# Minibinder variants against a Veillonella ABC transporter domain-containing protein

Target sequence: MTMSNQVQISAATGTVPAIAVENIVVSFEQKDVLKGITWEVPTGAITTLIGPNGCGKSTLLKCITGSVKLINGTIYISGQKASSYSPRSLAQRMAFLPQSPEVPRDMVVEELIYCGRFPHQNWWRNTAGEDRKAVESAMAVTKTMHLRNQPVSSLSGGERQRVWIAMALAQEPDILLLDEPTTYLDINHQFEVMELLRRLNREQGLTVVMVLHELNQAARYSDQVAVLHQGHLAAMGNPKTVMTAELLKTVFSVESVIEEGPDNSPYIKIEGLVP

Starting binder: DEEKERKEFREIWKRYSSEFEKKWKELLKENNLEPSMELQFAAMFELYDEAKEEFKERLKERQ

Predicted complex (target, then binder):
Amino acid sequence: MTMSNQVQISAATGTVPAIAVENIVVSFEQKDVLKGITWEVPTGAITTLIGPNGCGKSTLLKCITGSVKLINGTIYISGQKASSYSPRSLAQRMAFLPQSPEVPRDMVVEELIYCGRFPHQNWWRNTAGEDRKAVESAMAVTKTMHLRNQPVSSLSGGERQRVWIAMALAQEPDILLLDEPTTYLDINHQFEVMELLRRLNREQGLTVVMVLHELNQAARYSDQVAVLHQGHLAAMGNPKTVMTAELLKTVFSVESVIEEGPDNSPYIKIEGLVP
Amino acid sequence: DEEKERKEFREIWKRYSSEFEKKWKELLKENNLEPSMELQFAAMFELYDEAKEEFKERLKERQ
């Protein structure tokens, strides 16, 4: 009798990746968007997807969250097929922050953050103490305690983003997925969010996966960068190895100079378009 | 009294949120959708609106 519950293990590392996708093919209206993606997200790392608009970044993230149907391929979360998780069990392991989700108009910050407890609540246990601790811890880490009684609708973009991260942290996930978490923020708030994510990763071991458009954010804050181009995985590795002048020319159609940035990360100076 | 109201709402919310998987499955069926994490937000916020309506009705009944 053959066991059906084999755990997916990385051939490269011999460990269970946080996420693995194998031969992912996706089409919309007869046009292939993802053309056979195989990719792994290491546990405990900050991993970032970058690439030109229309290359498949958001589509790949949406395959992982389940909102896009695969033509082919398999997705594993923590070594198990994604399809084997119930909504509750998946939410206990992985939290997803979409770009700018709408909330009920009168929802208060503490109420939204408390919604993150849904995967831990059940009819046979009193979880009120655990829930309060998780919500208060999330508010403390994200510096949102002083906002707790305000409507979400009244917050600045930076405050709103930290509140959403607090809600995700209240789920107590192992993996946090973020779709463009800094795109609409003022530059100081972009740094606040990125530093918060780095701290969560470094201090709590949170696995972080995000889509970013700003190349220097990806270079500065990522342990691993995956570059998508025309539906293919064009490169993957640490930022210094991956984010070269040649890659930027080939994939992003820009001329650049790569300099040494903070903490020995690359800093990309864009000089113009490729002719 | 504000603290009592918040505690009361949290108890109502706990009852509604226990129906999360049922609400999520209803959304899948009604919309012919595959399971996705995005639908958890829809299910959660629909349940929140229902819980808030019950809470408002309880407050009205005290007056």
């Amino acid at each position: 009798m053959t066991m059906s519950n084999q755990v997916q293990i990385s051939a490269a590392t011999g460990t269970v990746p946080a996420i693995a996708v194998e031969n992912i093919v996706v089409s919309f209206e007869q046009k292939d968007v993802l053309k056979g993606i195989t990719w792994e997200v290491p546990t405990g790392a900050i991993t970032t997807l970058i690439g030109p608009n229309g290359c498949g970044k958001s589509t790949l993230l949406k395959c992982i969250t389940g909102s896009v149907k695969l033509i082919n391929g398999t997705i594993y979360i923590s070594g198990q097929k994604a399809s084997s998780y119930s909504p509750r069990s998946l939410a206990q392991r992985m939290a997803f922050l979409p770009q700018s989700p709408e909330v009920p108009r009168d929802m208060v910050v503490e109420e939204l953050i408390y919604c993150g407890r849904f995967p831990h609540q059940n009819w046979w246990r009193n979880t009120a103490g655990e829930d309060r601790k998780a919500v208060e811890s999330a508010m403390a880490v994200t510096k949102t305690m002083h906002l707790r009684n305000q409507p979400v609708s009244s917050l600045s973009g930076g405050e709103r983003q930290r509140v959403w991260i607090a809600m995700a942290l209240a789920q107590e996930p192992d993996i946090l997925l973020l779709d463009e978490p800094t795109t609409y923020l003022d530059i100081n708030h972009q740094f606040e969010v990125m530093e918060l994510l780095r701290r969560l990763n470094r201090e709590q071991g949170l696995t972080v996966v995000m889509v970013l458009h700003e190349l220097n954010q990806a270079a500065r804050y990522s342990d691993q960068v995956a570059v998508l181009h025309q539906g293919h995985l064009a490169a993957m590795g640490n930022p210094k190895t991956v984010m070269t002048a040649e890659l930027l020319k080939t994939v992003f159609s820009v001329e650049s100079v790569i300099e040494e940035g903070p903490d020995n990360s690359p800093y990309i100076k864009i000089e113009g378009l490729v002719p | 009294d504000e603290e009592k109201e918040r505690k009361e709402f949290r108890e109502i919310w706990k009852r509604y949120s226990s129906e999360f998987e049922k609400k999520w499955k209803e959304l899948l069926k009604e919309n012919n959708l595959e399971p996705s994490m995005e639908l958890q937000f829809a299910a959660m916020f629909e349940l929140y609106d229902e819980a808030k309506e019950e809470f408002k009705e309880r407050l009205k009944e005290r007056q």

None of these binders has been made or assayed, so all structures and binding effects are computed predictions.

## 1. Y48E/K56P

Y48E/K56P is predicted to weaken binding sharply, and the variant cannot be placed reliably. Binder Y48, in helix 2, lies against target P104 and M107 and hydrogen-bonds to E111. Glutamate may repel E111, while proline at 56, outside the interface, may disrupt the helix.

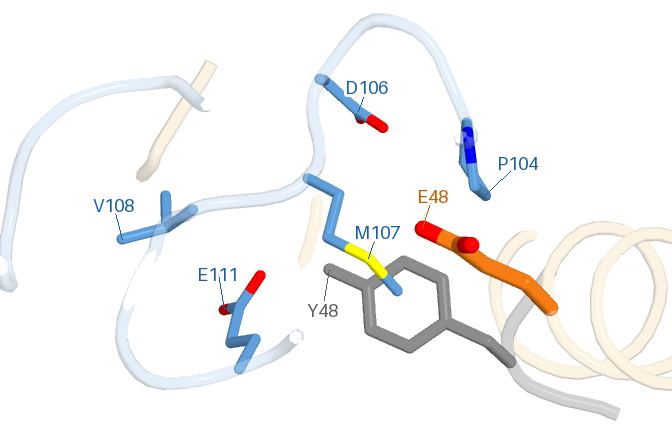
Y48E overlaid on the earlier pose near target P104, M107 and E111, with the old side chain gray, the new one orange and target residues blue. Each close-up shows one of several predicted models, with close polar atoms joined by dashes; the text goes by what most predictions agree on, which may be fewer bonds.

## 2. W13F/M37L

W13F/M37L leaves predicted affinity about the same, so the starting binder remains the reference. In helix 1, F13 still meets target C115. In helix 2, L37 keeps the backbone hydrogen bond to target T65 and exchanges A95 for A91, suggesting that either nonpolar side chain fits.

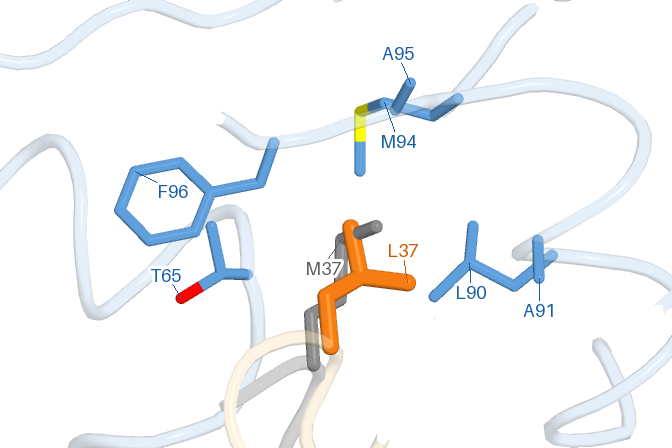
M37L among target T65, L90, A91, M94, A95 and F96.

## 3. M37L/F45V

Predicted affinity decreases with M37L/F45V. Binder F45 spans a hydrophobic patch of target V103, P104, M107, L112 and W164, whereas valine reaches only P104. Since M37L appeared tolerated in variant 2, the small, helix-disfavoring valine is the likelier cause.

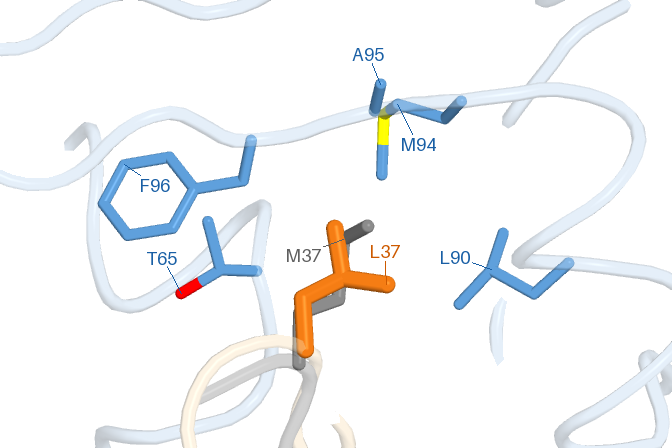
M37L beside target T65, L90, M94 and F96.

## 4. I12E/P35S

I12E/P35S is a much poorer predicted binder, with no dependable binding mode. Binder I12 has no stable target contact, and P35, in the loop between the helices, only grazes target G66. These contacts do not explain the loss.

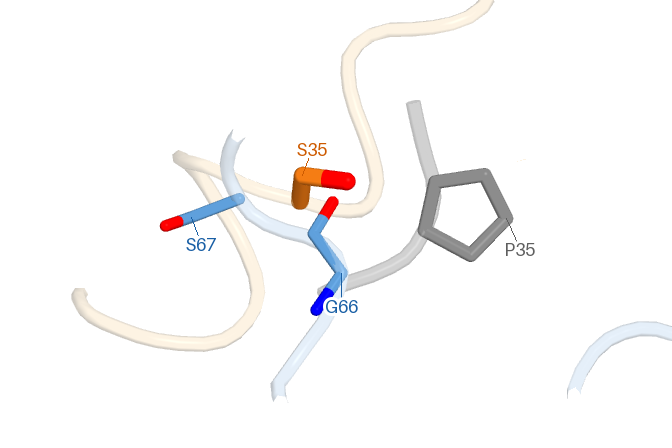
P35S superimposed on the earlier pose near target G66 and S67.

## 5. Q40G/K52A

Q40G/K52A is expected to reduce affinity, and its placement is uncertain. In the reference, binder Q40 rests against target F118 and K52 brushes D106. Glycine removes the side chain at 40 and may loosen helix 2, though K52A could also contribute.

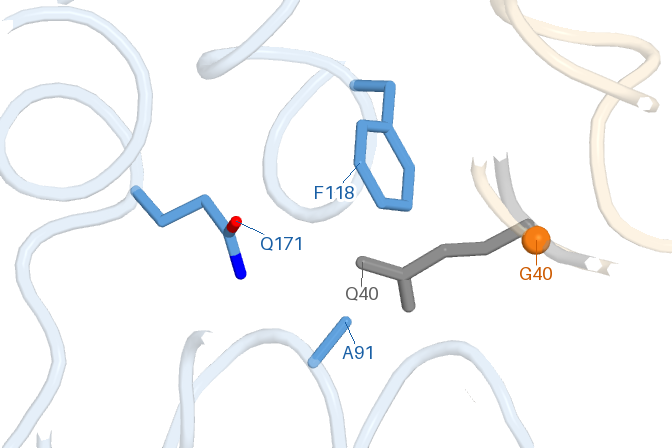
Q40G near target A91, F118 and Q171.

## 6. Q40N/F45L

Q40N/F45L has little effect on predicted affinity. Binder N40 still contacts target F118, but L45 retains only P104 from the hydrophobic patch. New helix 1 contacts, R6 with target N149 and S18 with target N122, may compensate. Leucine also suits a helix better than valine does.

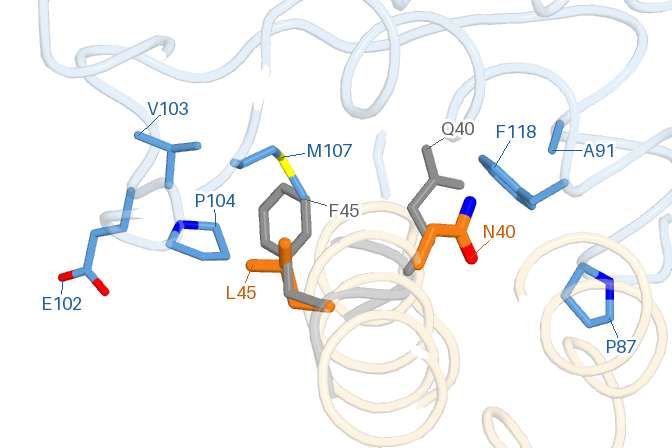
F45L and Q40N with target residues including V103, P104, M107 and F118.

## 7. P35N

P35N is predicted to strengthen binding and becomes the reference. Where proline skimmed target G66, asparagine sits against P87. Binder L33 now meets target S67 and K69, and binder S36 hydrogen-bonds to S67, although W13 largely loses target C115. Releasing proline's backbone constraint may let the loop settle more closely.

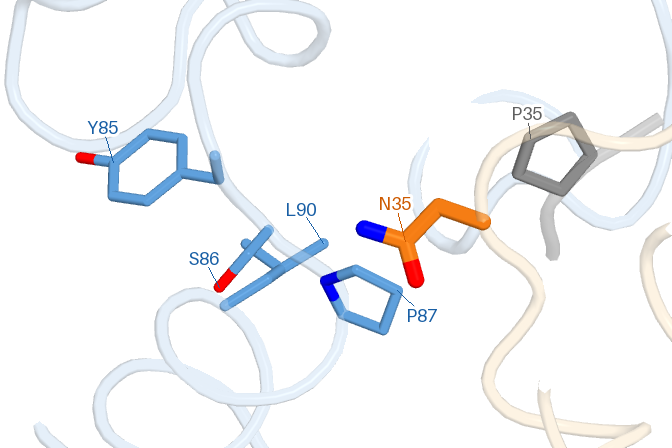
P35N beside target Y85, S86, P87 and L90.

## 8. Y48W/K52V

With Y48W/K52V, predicted affinity decreases. Binder W48 covers the same target residues as tyrosine but lacks its hydrogen bonds to E111 and the D106 backbone. V52 gives up lysine's marginal contact with D106 and is less comfortable in a helix. Either mutation could be responsible.

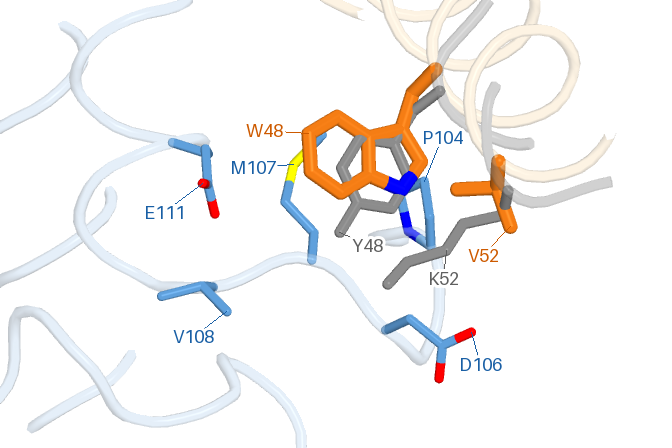
Y48W and K52V near target P104, D106, M107 and E111.

## 9. F9Y/W24Y/F45D

F9Y/W24Y/F45D is expected to reduce affinity greatly. In helix 1, Y9 loses target E111, and Y24 keeps P87 but not F118. Binder D45 only skirts target E102 and P104. Replacing a ring with a carboxylate at this hydrophobic patch is probably costly, though the mutation is not isolated.

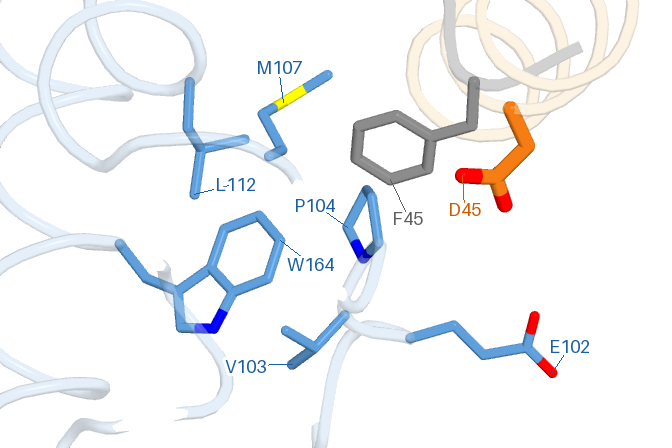
F45D near target E102, V103, P104, M107, L112 and W164.

## 10. L33R

Predicted binding is essentially unchanged by L33R, and the reference stands. This binder loop residue loses target S67 and brings a positive charge close to target K69. Arginine's long stem still lies against K69, which may offset the repulsion.

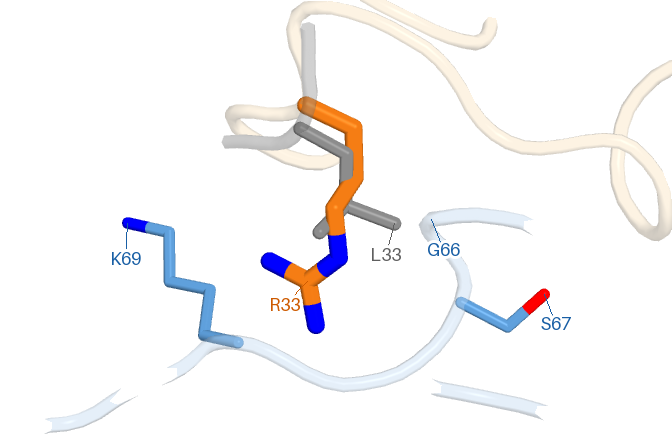
L33R beside target G66, S67 and K69.

## 11. F9Y/F20Y/N35Q

F9Y/F20Y/N35Q is a poorer predicted binder. Binder Y9 keeps only a faint contact with target E111, while Y20 stays on F118. The longer Q35 leaves target P87 for G66 and L90. The shifted loop or either added hydroxyl could account for the decline.

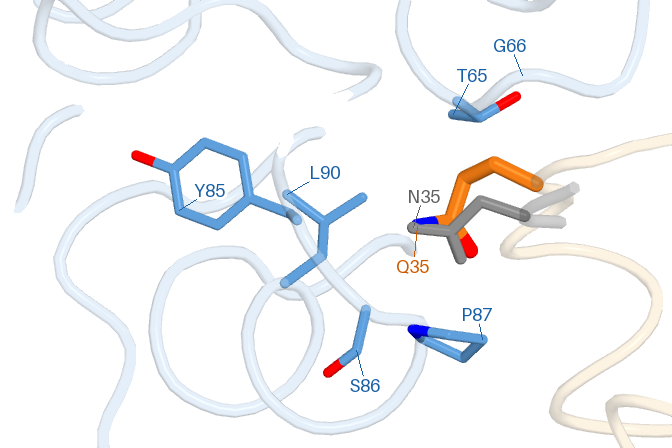
N35Q among target G66, P87 and L90.

## 12. W13F/A42E

Predicted affinity increases with W13F/A42E, making it the reference. Binder W13 had been only glancing off target C115, whereas the smaller F13 nestles against M107, C115 and F118. Binder R10 gains a salt bridge to target E110 and R6 reaches N149, while Y48 loses E111.

Position 42 has no stable target contact before or after. Better seating of helix 1 is a plausible explanation, but W13F brought no gain in variant 2, so E42 or the altered loop may matter too.

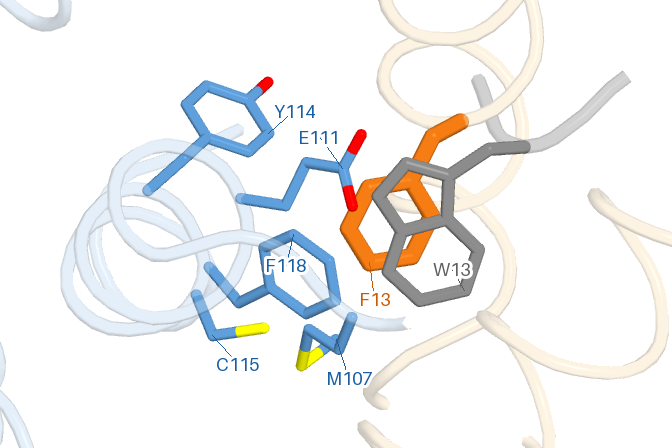
W13F against target M107, C115 and F118.

## 13. E5L/E21D/E50K

E5L/E21D/E50K makes no appreciable difference to predicted affinity and is not kept. Binder positions 5 and 50 stay clear of the target, and the shorter D21 preserves the salt bridge to target R88. Losing the bridge between binder R10 and target E111 has no evident cost.

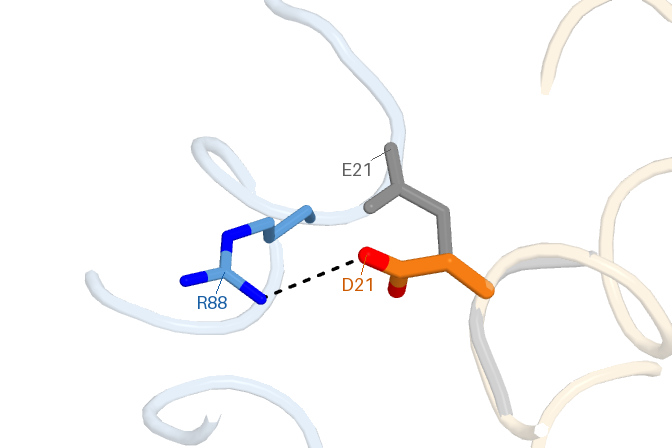
E21D beside target R88.

## 14. F9Y/F20V/S36G

F9Y/F20V/S36G is predicted to weaken binding. Binder Y9 again has little contact with target E111, and V20 offers F118 a smaller surface. G36 trades serine's hydrogen bond to target S67 for a backbone bond to G66. Binder R6 and R10 lose target N149 and E110, respectively, suggesting that helix 1 shifts.

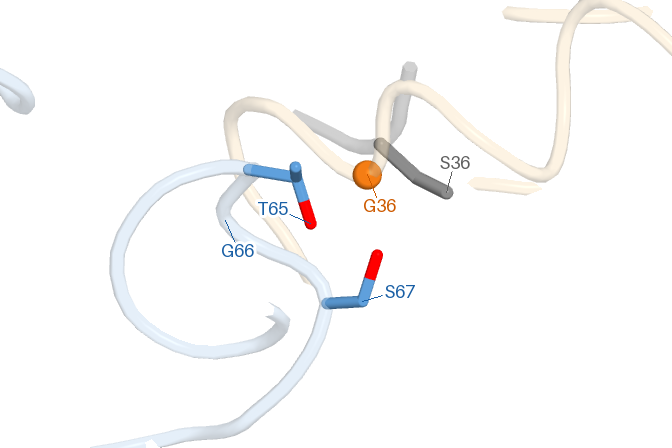
S36G near target T65, G66 and S67.

## 15. W24H/Q40R/Y48W

W24H/Q40R/Y48W is expected to enhance affinity and becomes the reference. Binder H24 keeps target P87 but releases A91, which the long R40 now contacts more firmly than glutamine did. W48 loses tyrosine's hydrogen bonds to the target backbone, but extends over D106 and E111 and hydrogen-bonds to E111.

That bond was absent in variant 8, so tryptophan's value may depend on its surroundings. No single mutation can be credited.

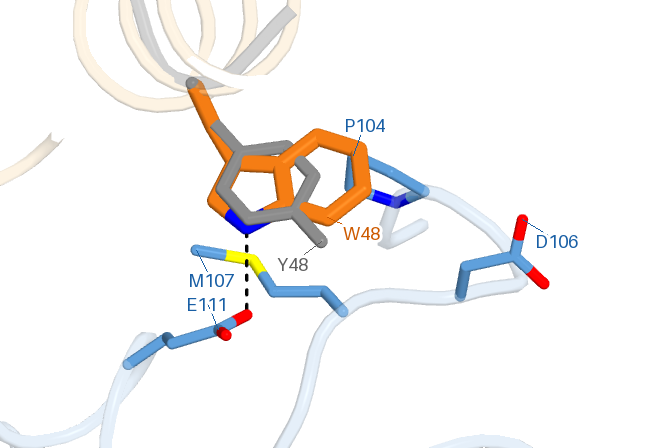
Y48W against target P104, D106, M107 and E111.

## 16. F41Y

F41Y is about as good a predicted binder as the reference, which stays in place. Binder Y41 retains target P98, W164 and M167, and swaps nonpolar contact with F96 for a hydrogen bond to its backbone. That bond may just repay the cost of burying a hydroxyl.

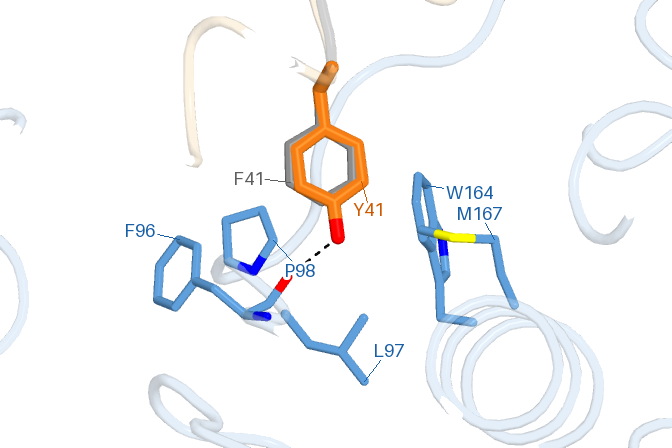
F41Y among target F96, P98, W164 and M167.

## 17. M37S/E38P/F45I

Predicted affinity decreases steeply with M37S/E38P/F45I. Binder S37 keeps the backbone bond to target T65 but cannot reach M94 or A95. P38 loses glutamate's hydrogen bonds to target T65 and S67, and I45 only brushes E102 and P104. Several anchors of helix 2 erode together, which likely explains the size of the loss.

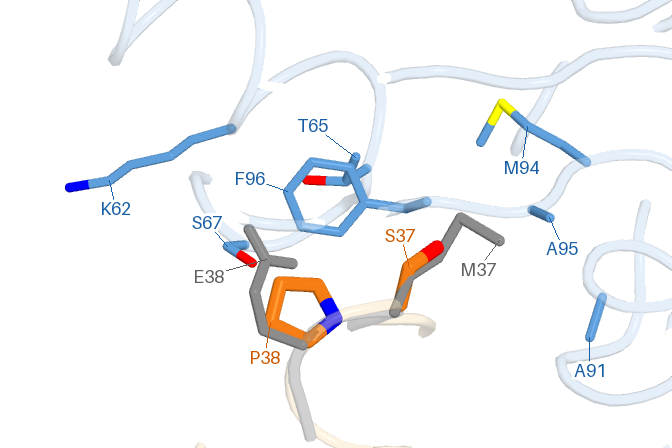
M37S and E38P near target T65, S67, M94, A95 and F96.

## 18. K14H/E38N/F41L

K14H/E38N/F41L is predicted to weaken binding substantially. Binder H14 adds hydrogen bonds to target Y114 and Q121. However, the shorter N38 keeps S67 while losing T65 and F96, and L41 loses F96 and M167. The helix 2 losses apparently outweigh any gain in helix 1.

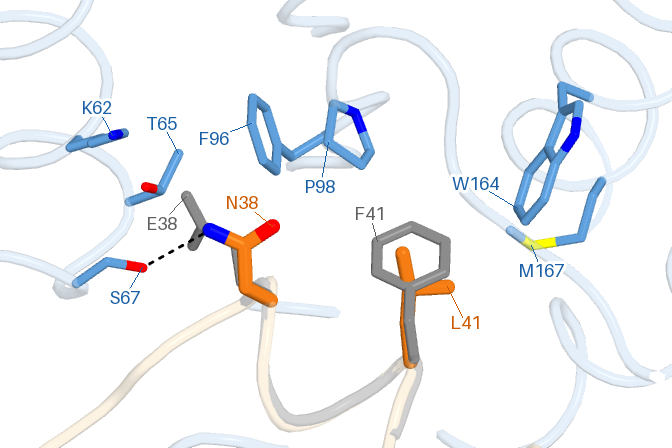
F41L and E38N near target T65, S67, F96, P98, W164 and M167.

## What the predictions favor

The best design is variant 15, which carries W13F/W24H/P35N/Q40R/A42E/Y48W. It is a far better predicted binder than the start, with a confidently modelled interface.

Final binder: DEEKERKEFREIFKRYSSEFEKKHKELLKENNLENSMELRFEAMFELWDEAKEEFKERLKERQ

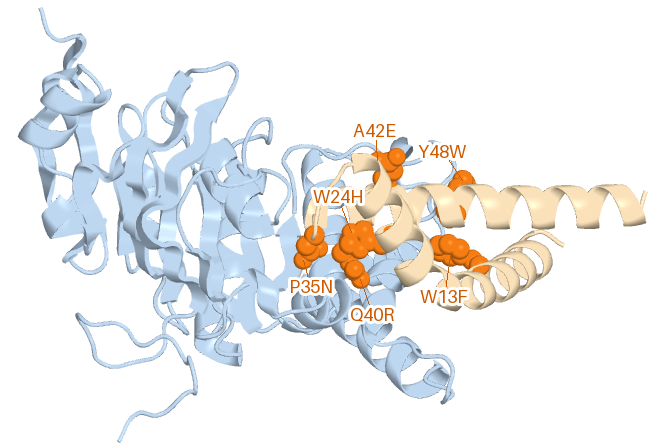
The final complex, with the target pale blue, the binder pale orange and side chains that differ from the start as orange spheres.

The predictions favor large hydrophobic side chains along binder helix 2. These are methionine or leucine at 37 against target T65, M94 and F96, phenylalanine or tyrosine at 41 against P98, W164 and M167, and phenylalanine at 45 on the patch around P104, where leucine also appears tolerated. Position 48 suits an aromatic hydrogen-bond donor near target E111. Binder E38 supplies hydrogen bonds to target T65 and S67, and R40 reaches A91.

In the loop, asparagine at 35, beside target P87, is the only mutation shown to raise predicted affinity alone, and binder S36 bonds to target S67. In helix 1, the favored design has phenylalanine at 9 against target E111 and at 13 and 20 against F118, with R10 pairing with target E110 and H24 resting on P87.

The predictions disfavor valine, isoleucine or aspartate at 45, glutamate at 48, tyrosine at 9, shorter side chains at 38 and 41, serine at 37, and glycine or proline within helix 2. Each appears only alongside other mutations, so its individual cost remains an inference.